# Reshaping a minibinder for a NIPSNAP domain

The target was a NIPSNAP domain-containing protein from Candidatus Bathyarchaeota archaeon.

Target sequence: MAIFLLDTWTVVKGKEAENEEVVRQILQYGSKHPEAFKLVKSLRCFRQGIGGKPPGRFVLVTEFESLHDTEEFFKKIKGDSEWRKIERKWREVMDATTSESLLWADIFRELWTEK

Starting binder sequence: MAETETARIKVRNPKKEGPPQTALFKLYPVDENGKQVDAADYKLVEGLAPLAEVTLDYEADLDEVKGEFVLVAFVL

Predicted complex (target, then binder):
């Protein structure tokens, strides 16, 4: 089953430049760490367009093939000091009152592929 | 040398009946103000029967966590 982890946040006022750097660092980290990121089937980061509440949301979408892969992936990167530095910066730029993590399944893909 | 501390938290299937549950938990330490002080980890629990408990481990990095903390766990 395709599993999508959605990490949603808004940016602390005045830290927009720092947020852009953190998002860039996440992308660069993924390209430099193929052993961990081979478990990630896709990685996308979206900025909210016009409309919606609250405005100014970002969503990082990480796709896995299974919950087991999700657990294994985070076990690998949590132990890495480079990731911990990036994650610390991420926590500093996000408004914790707006952040959430959700697991979503792509039910069209599930229905279409049948297995 | 990285120093770590293992923290543990019990989670429970609150349902009185029904099939065993599979759930992914997000775990992280918080300080006295409730602020997350180290990176989140994720733990898969399979086959958790109604009212059953399981203990989840979290390895806290003592370079990140500079004092008293408690572990929180959220089902996703």
């Amino acid at each position: 089953m395709a599993i999508f982890l959605l990490d949603t946040w808004t940016v602390v006022k005045g830290k927009e430049a720092e947020n852009e750097e953190v998002v860039r660092q996440i992308l660069q980290y993924g390209s430099k760490h193929p052993e961990a990121f081979k478990l990630v089937k896709s990685l996308r980061c979206f900025r909210q367009g016009i409309g919606g509440k609250p405005p100014g949301r970002f969503v990082l979408v990480t796709e896995f093939e299974s919950l087991h892969d999700t657990e294994e992936f985070f076990k690998k990167i949590k132990g890495d000091s480079e990731w911990r530095k990036i994650e610390r910066k991420w926590r500093e730029v996000m408004d914790a009152t707006t952040s959430e993590s959700l697991l979503w399944a792509d039910i069209f893909r599930e229905l279409w592929t049948e297995k | 040398m990285a120093e770590t501390e293992t923290a543990r938290i019990k989670v429970r299937n609150p349902k009185k009946e029904g099939p065993p549950q599979t759930a992914l938990f997000k775990l992280y330490p918080v300080d006295e103000n409730g602020k997350q002080v180290d990176a989140a980890d994720y733990k898969l629990v399979e086959g958790l029967a109604p009212l059953a408990e399981v203990t989840l481990d979290y390895e806290a990095d003592l370079d990140e966590v500079k004092g008293e903390f408690v572990l929180v766990a959220f089902v996703l």

All structures and effects on binding described here were computed, and none was measured experimentally.

## The helical face and its neighboring strands

Trial 1 made the binder loop substitutions V37L and A39M, and predicted affinity was much lower. In the starting design, which served as the first parent sequence, V37 had grazed target R91 and A39 had rested against target E87. The variant could not be placed reliably on the target, so its contacts offered no explanation.

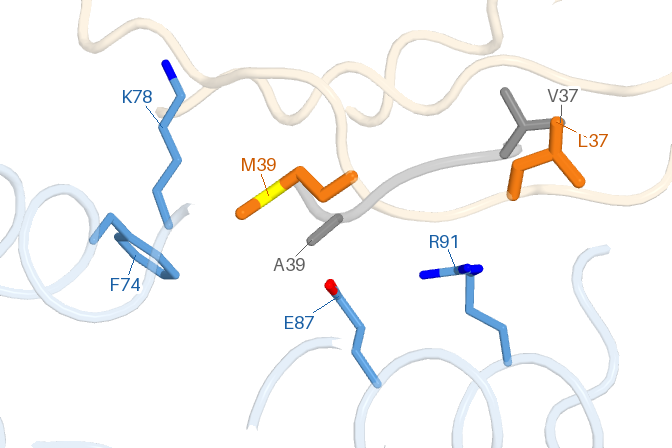
V37L and A39M near target F74, K78, E87 and R91, with old side chains in gray, new ones in orange and target residues in blue. In every panel, a dashed line is a polar contact in that particular model; a bond that most other predictions lack is treated as absent in the text.

Trial 2 combined K26M in binder strand 2 with Y42F in strand 3 and was disfavored by the calculation. F42 kept its contact with target F74 and reached target L5, but M26 merely lay against target S101, where lysine had made a hydrogen bond. Binder E64 also lost its salt bridge to target R88. The added nonpolar contact apparently did not repay these losses.

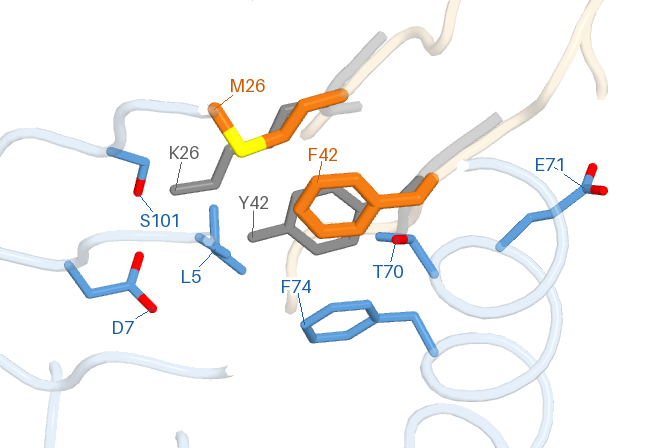
K26M and Y42F beside target L5, F74 and S101.

In trial 3, Y58E in binder strand 4 lowered predicted affinity. Glutamate formed a salt bridge with target K78 in place of the tyrosine's packing, while binder E64 lost target R88 and binder L76 lost target S101 and L103. A new charge pair need not be a net gain, since both partners must shed some water to meet.

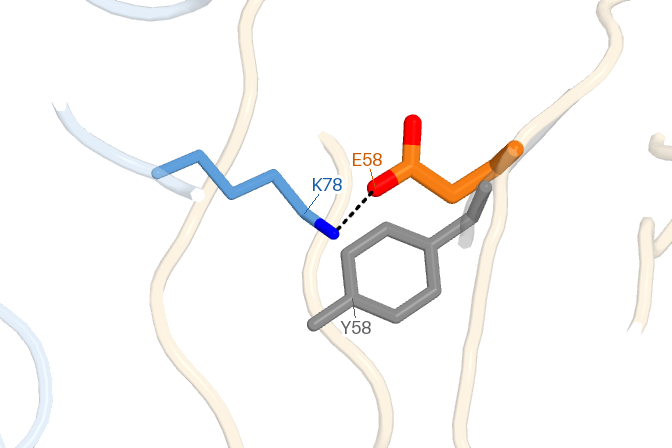
Y58E next to target K78.

The calculation also disfavored K26D with D61N in trial 4. The short D26 no longer hydrogen-bonded to target S101. In binder strand 4, neutral N61 still touched target R84 but could not keep the aspartate's salt bridge. Either loss could have mattered.

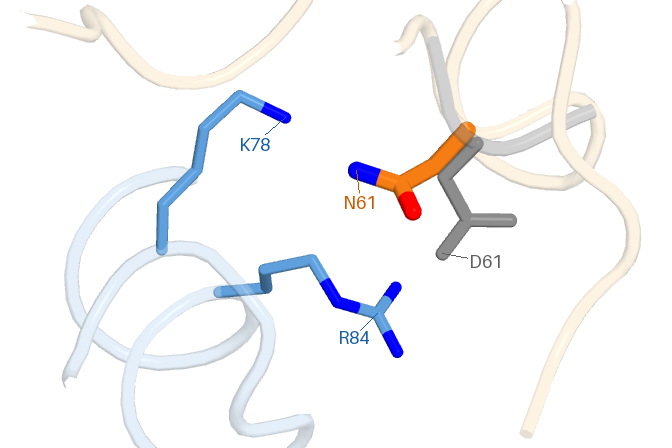
D61N near target K78 and R84.

Trial 5 paired A39S with E59K and left predicted affinity essentially unchanged. S39 hydrogen-bonded to target E87 and touched target K78, whereas position 59, in binder strand 4, lost its backbone hydrogen bond to that lysine. Gains and losses elsewhere may likewise have canceled out, and the parent sequence was retained.

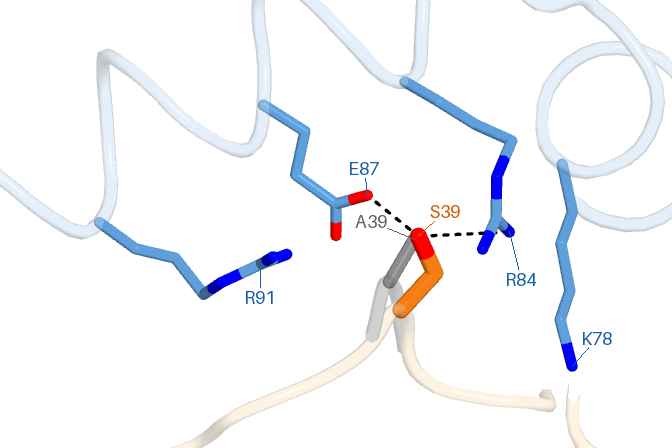
A39S among target K78, R84, E87 and R91.

## Strand 5 and the target's arginines

Trial 6 introduced V70T in binder strand 5, and predicted affinity was higher. Neither valine nor the similarly shaped but more polar threonine made lasting contact with the target, so the contacts did not explain the gain. V70T was carried into the parent sequence.

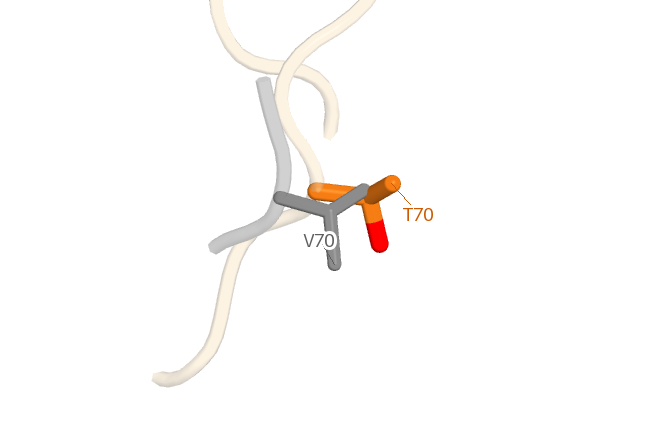
V70T, with no target residue close enough to be drawn.

In trial 7, the charge reversals D61R and E64R were strongly disfavored by the calculation. Binder D61 and the loop residue E64 had formed salt bridges with target R84 and R88, respectively. Both bridges disappeared, and both new arginines sat close to target R84. Trading attraction for repulsion on this positive patch was the likely cause.

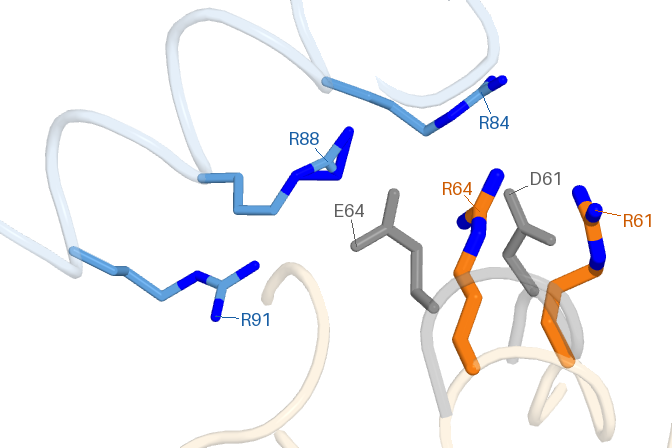
D61R and E64R facing target R84, R88 and R91.

## The loop before strand 3

V37I, in trial 8, made no appreciable difference to predicted affinity and was not kept. Like valine, isoleucine only brushed target R91, so its extra carbon seemed to find nothing useful to fill.

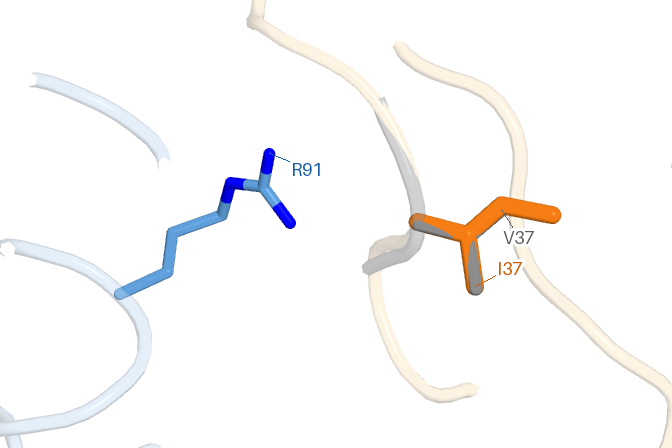
V37I beside target R91.

Trial 9 placed D38W in the same binder loop, and predicted affinity fell. Aspartate had formed a salt bridge with target R84, whereas tryptophan made only glancing contact with target R91. The large ring apparently buried too little surface to compensate, even though binder D41 gained a salt bridge to target K78.

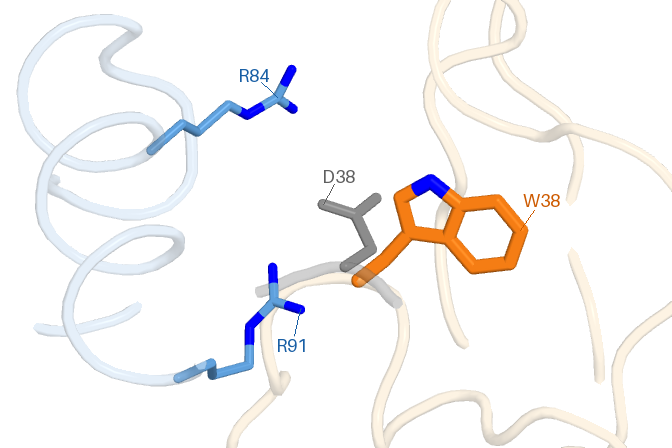
D38W near target R84 and R91.

Trial 10 joined K26L to D41Q in binder strand 3, a pair the calculation disfavored. Q41 lay against target K78 as aspartate had, but L26 lost the hydrogen bond to target S101. Every replacement of binder K26 had now removed that bond and fared worse, which suggested that it was useful, although each had come with a second substitution.

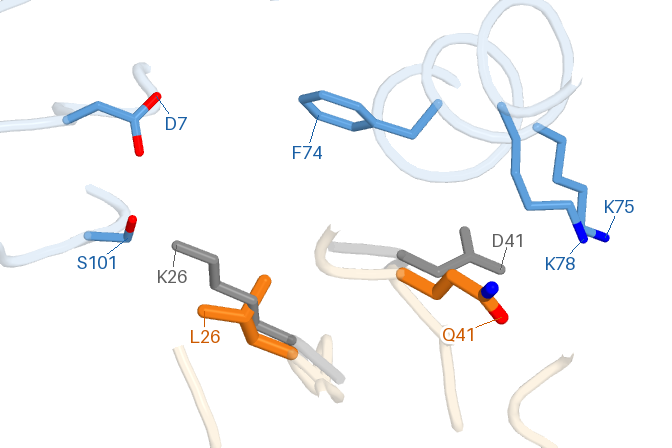
K26L and D41Q with target D7, F74, K78 and S101.

In trial 11, D38E with A39M raised predicted affinity, and both entered the parent sequence. E38 gave up the salt bridge to target R84. Where alanine had touched only target E87, however, M39 packed against target K78, W83 and E87 and made a backbone hydrogen bond to K78. That lysine also gained a salt bridge from binder D41 and a hydrogen bond from binder Y58.

The long, flexible methionine plausibly filled space that alanine could not reach. Because A39M had also been part of trial 1, the earlier result probably reflected V37L or the different sequence context.

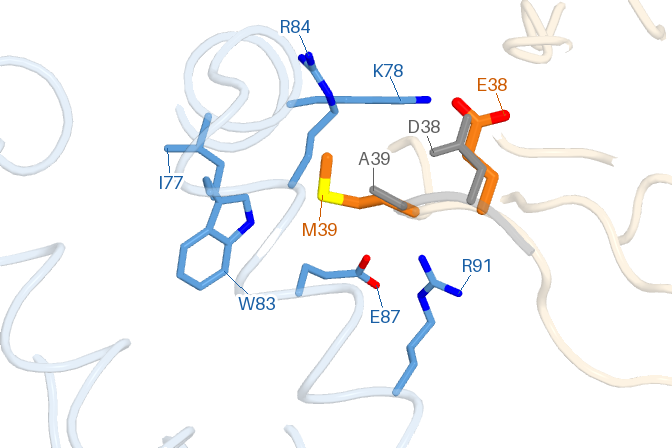
D38E and A39M among target I77, K78, W83, R84 and E87.

Trial 12 changed the same positions with E38Q and M39P, and predicted affinity was lower. Q38 remained at the fringe of the interface. P39 lay against target R84 and E87, without methionine's packing on target K78 and W83 or its backbone hydrogen bond. Proline's short reach and constrained backbone may both have suited the site poorly.

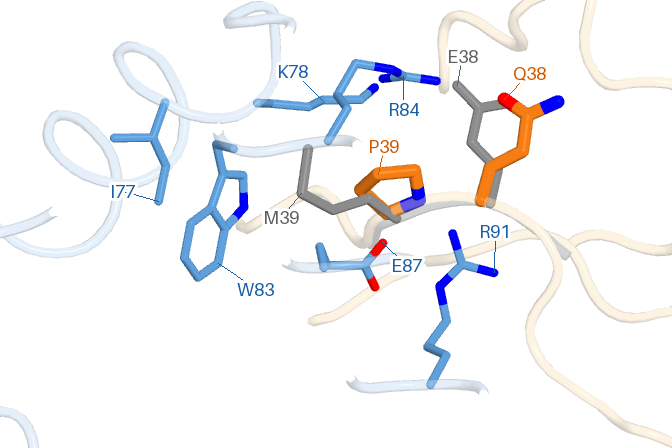
E38Q and M39P near target K78, W83, R84 and E87.

## The binder's sheet, loop and C-terminus

The calculation strongly disfavored trial 13, which combined Q36W in the binder loop with L44T in strand 3. W36 touched target R91 and M94 but lacked glutamine's backbone hydrogen bond to R91. T44 added a hydrogen bond to target E71 while giving up leucine's packing against target L67 and H68. The new contacts seemed poor replacements, though the cost could not be assigned to either position.

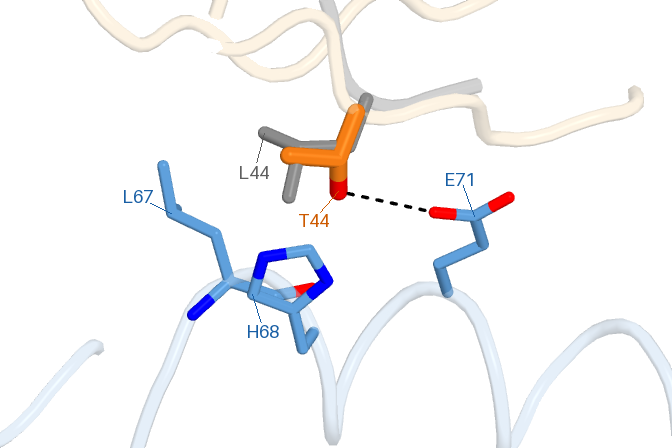
L44T beside target L67, H68 and E71.

Trial 14 made L24F in binder strand 2 and L76A at the C-terminus, and predicted affinity dropped. F24 kept leucine's contacts with target L67, T70 and L103 and added E71. The small A76 still reached target L103 but no longer S101, and binder M39 lost its backbone hydrogen bond. Reduced packing at the terminus was one plausible contributor.

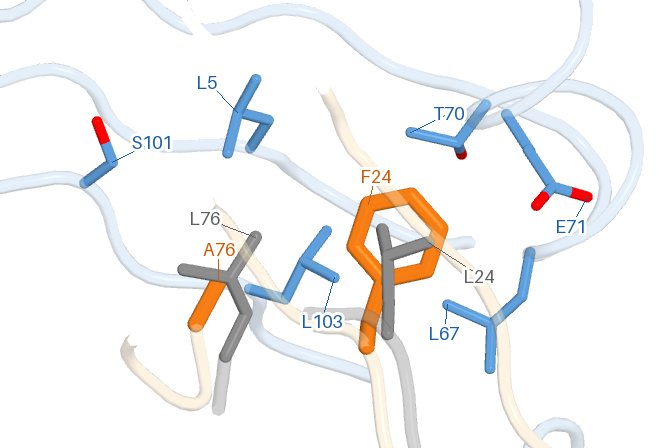
L24F and L76A with target L67, T70, E71, S101 and L103.

Trial 15 paired V75A with L76F and was favored by the calculation, so both joined the parent sequence. Position 75, in binder strand 5, made no persistent target contact before or after. F76 retained leucine's contacts with target S101 and L103 and extended to L5 and L102. The ring's broader coverage of these largely nonpolar strand residues offered a likely explanation, although no variant separated it from V75A.

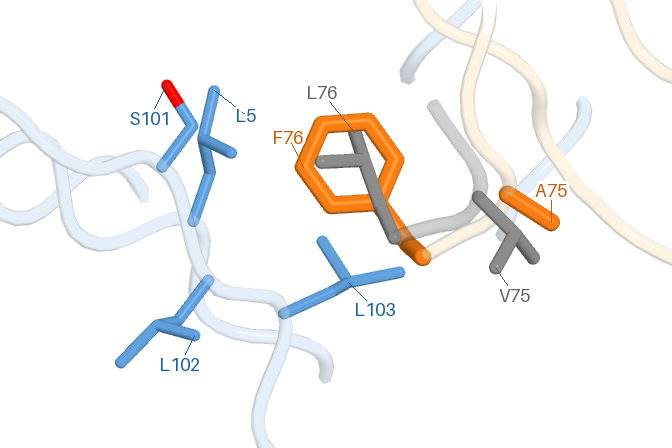
V75A and L76F near target L5, S101, L102 and L103.

With Q36N and F76E in trial 16, predicted affinity was far lower. The shorter N36 scarcely reached target R91 and lost the backbone hydrogen bond. E76 touched target L103 and hydrogen-bonded to its backbone but abandoned target L5, S101 and L102. A charged group probably matched this leucine-rich patch poorly, and the loop substitution may have added to the cost.

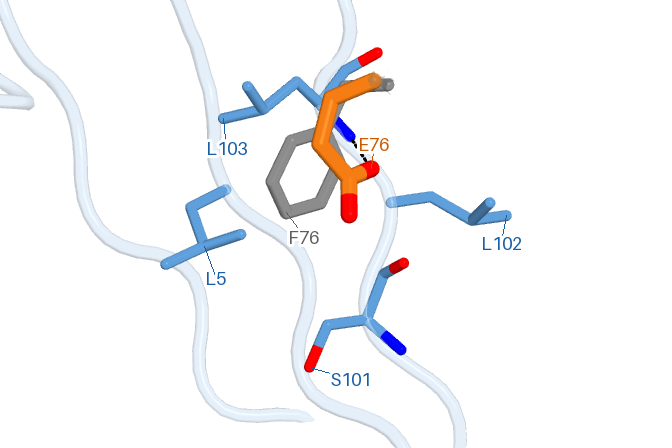
F76E beside target L5, S101, L102 and L103.

Trial 17 tested L44F alone, and the calculation disfavored it. Phenylalanine preserved the packing against target L67, H68 and E71 and the backbone hydrogen bond to E71, but nearby binder E46 lost its hydrogen bond to target H68. The bulkier ring may have disturbed its neighbor without finding a new partner of its own.

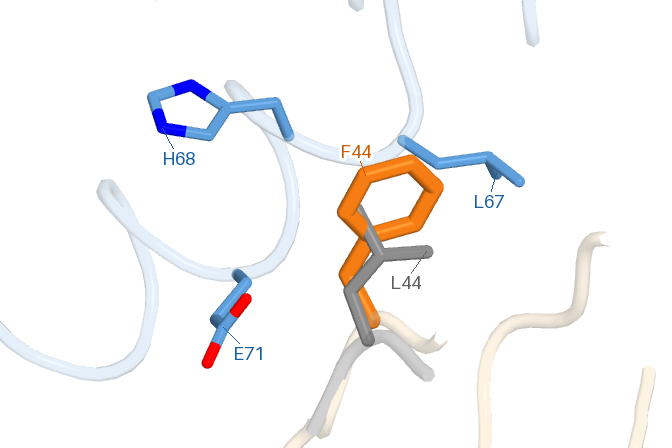
L44F next to target L67, H68 and E71.

In trial 18, the single loop substitution M39S gave lower predicted affinity. Serine touched target K78 and hydrogen-bonded to target E87, as in trial 5, but lost methionine's contacts with target I77 and W83 and its backbone hydrogen bond to K78. Binder Q36 also lost its bond to target R91. This comparison isolated position 39 and supported the inference that nonpolar reach was worth more there than a small polar group.

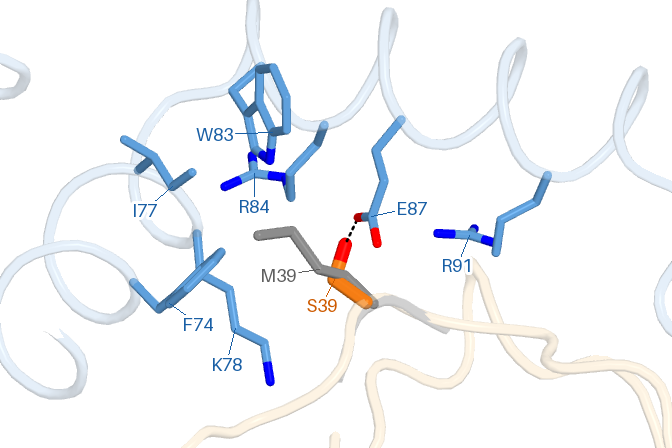
M39S among target I77, K78, W83 and E87.

Trial 19 brought together L24I and Y42Q, which the calculation heavily disfavored. I24 kept target L67 and T70 and added L103, Q42 still touched target F74, and binder F76 lost target L102. These modest shifts did not explain so large a decline, though removing the aromatic partner of target F74 may have contributed.

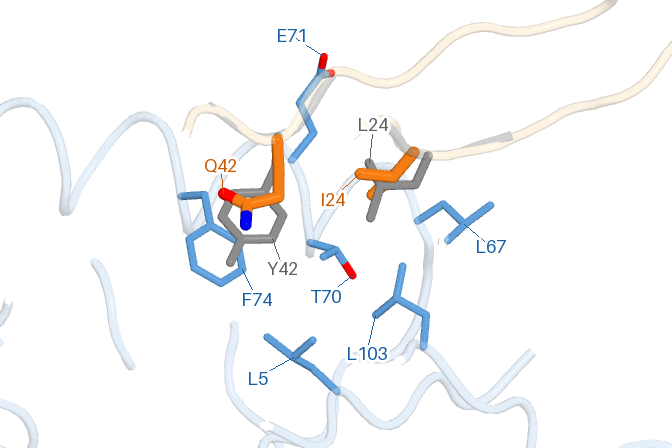
L24I and Y42Q with target L67, T70, F74 and L103.

## The interface as a whole

The best design was the parent sequence established in trial 15, carrying D38E, A39M, V70T, V75A and L76F. Its predicted affinity was much higher than that of the starting design, and its interface was modeled with confidence.

Final binder sequence: MAETETARIKVRNPKKEGPPQTALFKLYPVDENGKQVEMADYKLVEGLAPLAEVTLDYEADLDEVKGEFTLVAFAF

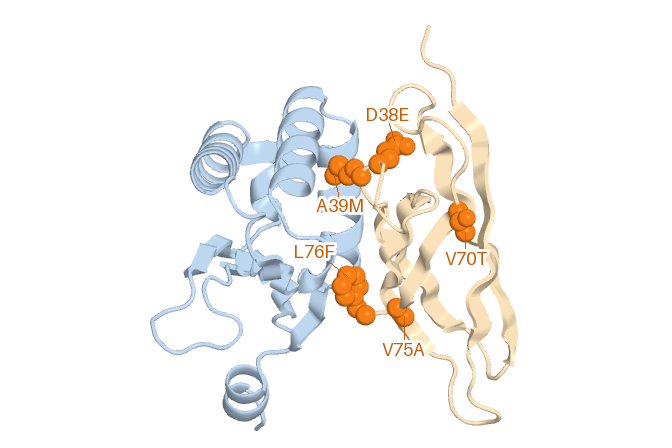
The final complex, with the target in pale blue, the binder in pale orange and side chains that differ from the start as orange spheres.

Against this target, the predictions favored nonpolar side chains sized to their sites. Binder M39 reached I77, K78, W83 and E87 on the target's helices, while binder F76 covered L5 and S101 to L103 on its strands. The best design also kept leucines at binder positions 24 and 44, both against target L67, and tyrosine at 42 against target F74. Threonine was preferred to valine at binder position 70 for reasons the contacts did not reveal.

Around this packing, the predictions favored keeping polar partners: binder K26 for target S101, Q36 for target R91, E46 for target H68, and D41 and Y58 for target K78. Acidic residues were preferred at binder positions 61 and 64, near the target's arginines, although of the two only E64 held a salt bridge in the final model. Several of these preferences rested on paired substitutions, and that for E46 on its contacts alone.

The calculations argued against positive charges facing target R84 and R88, serine or proline in place of binder M39, tryptophan at 38 and phenylalanine at 44. Variants with a small or charged residue at the binder's C-terminus also fared poorly, as did those that gained a hydrogen bond or salt bridge by giving up a well-packed leucine, methionine or aromatic side chain.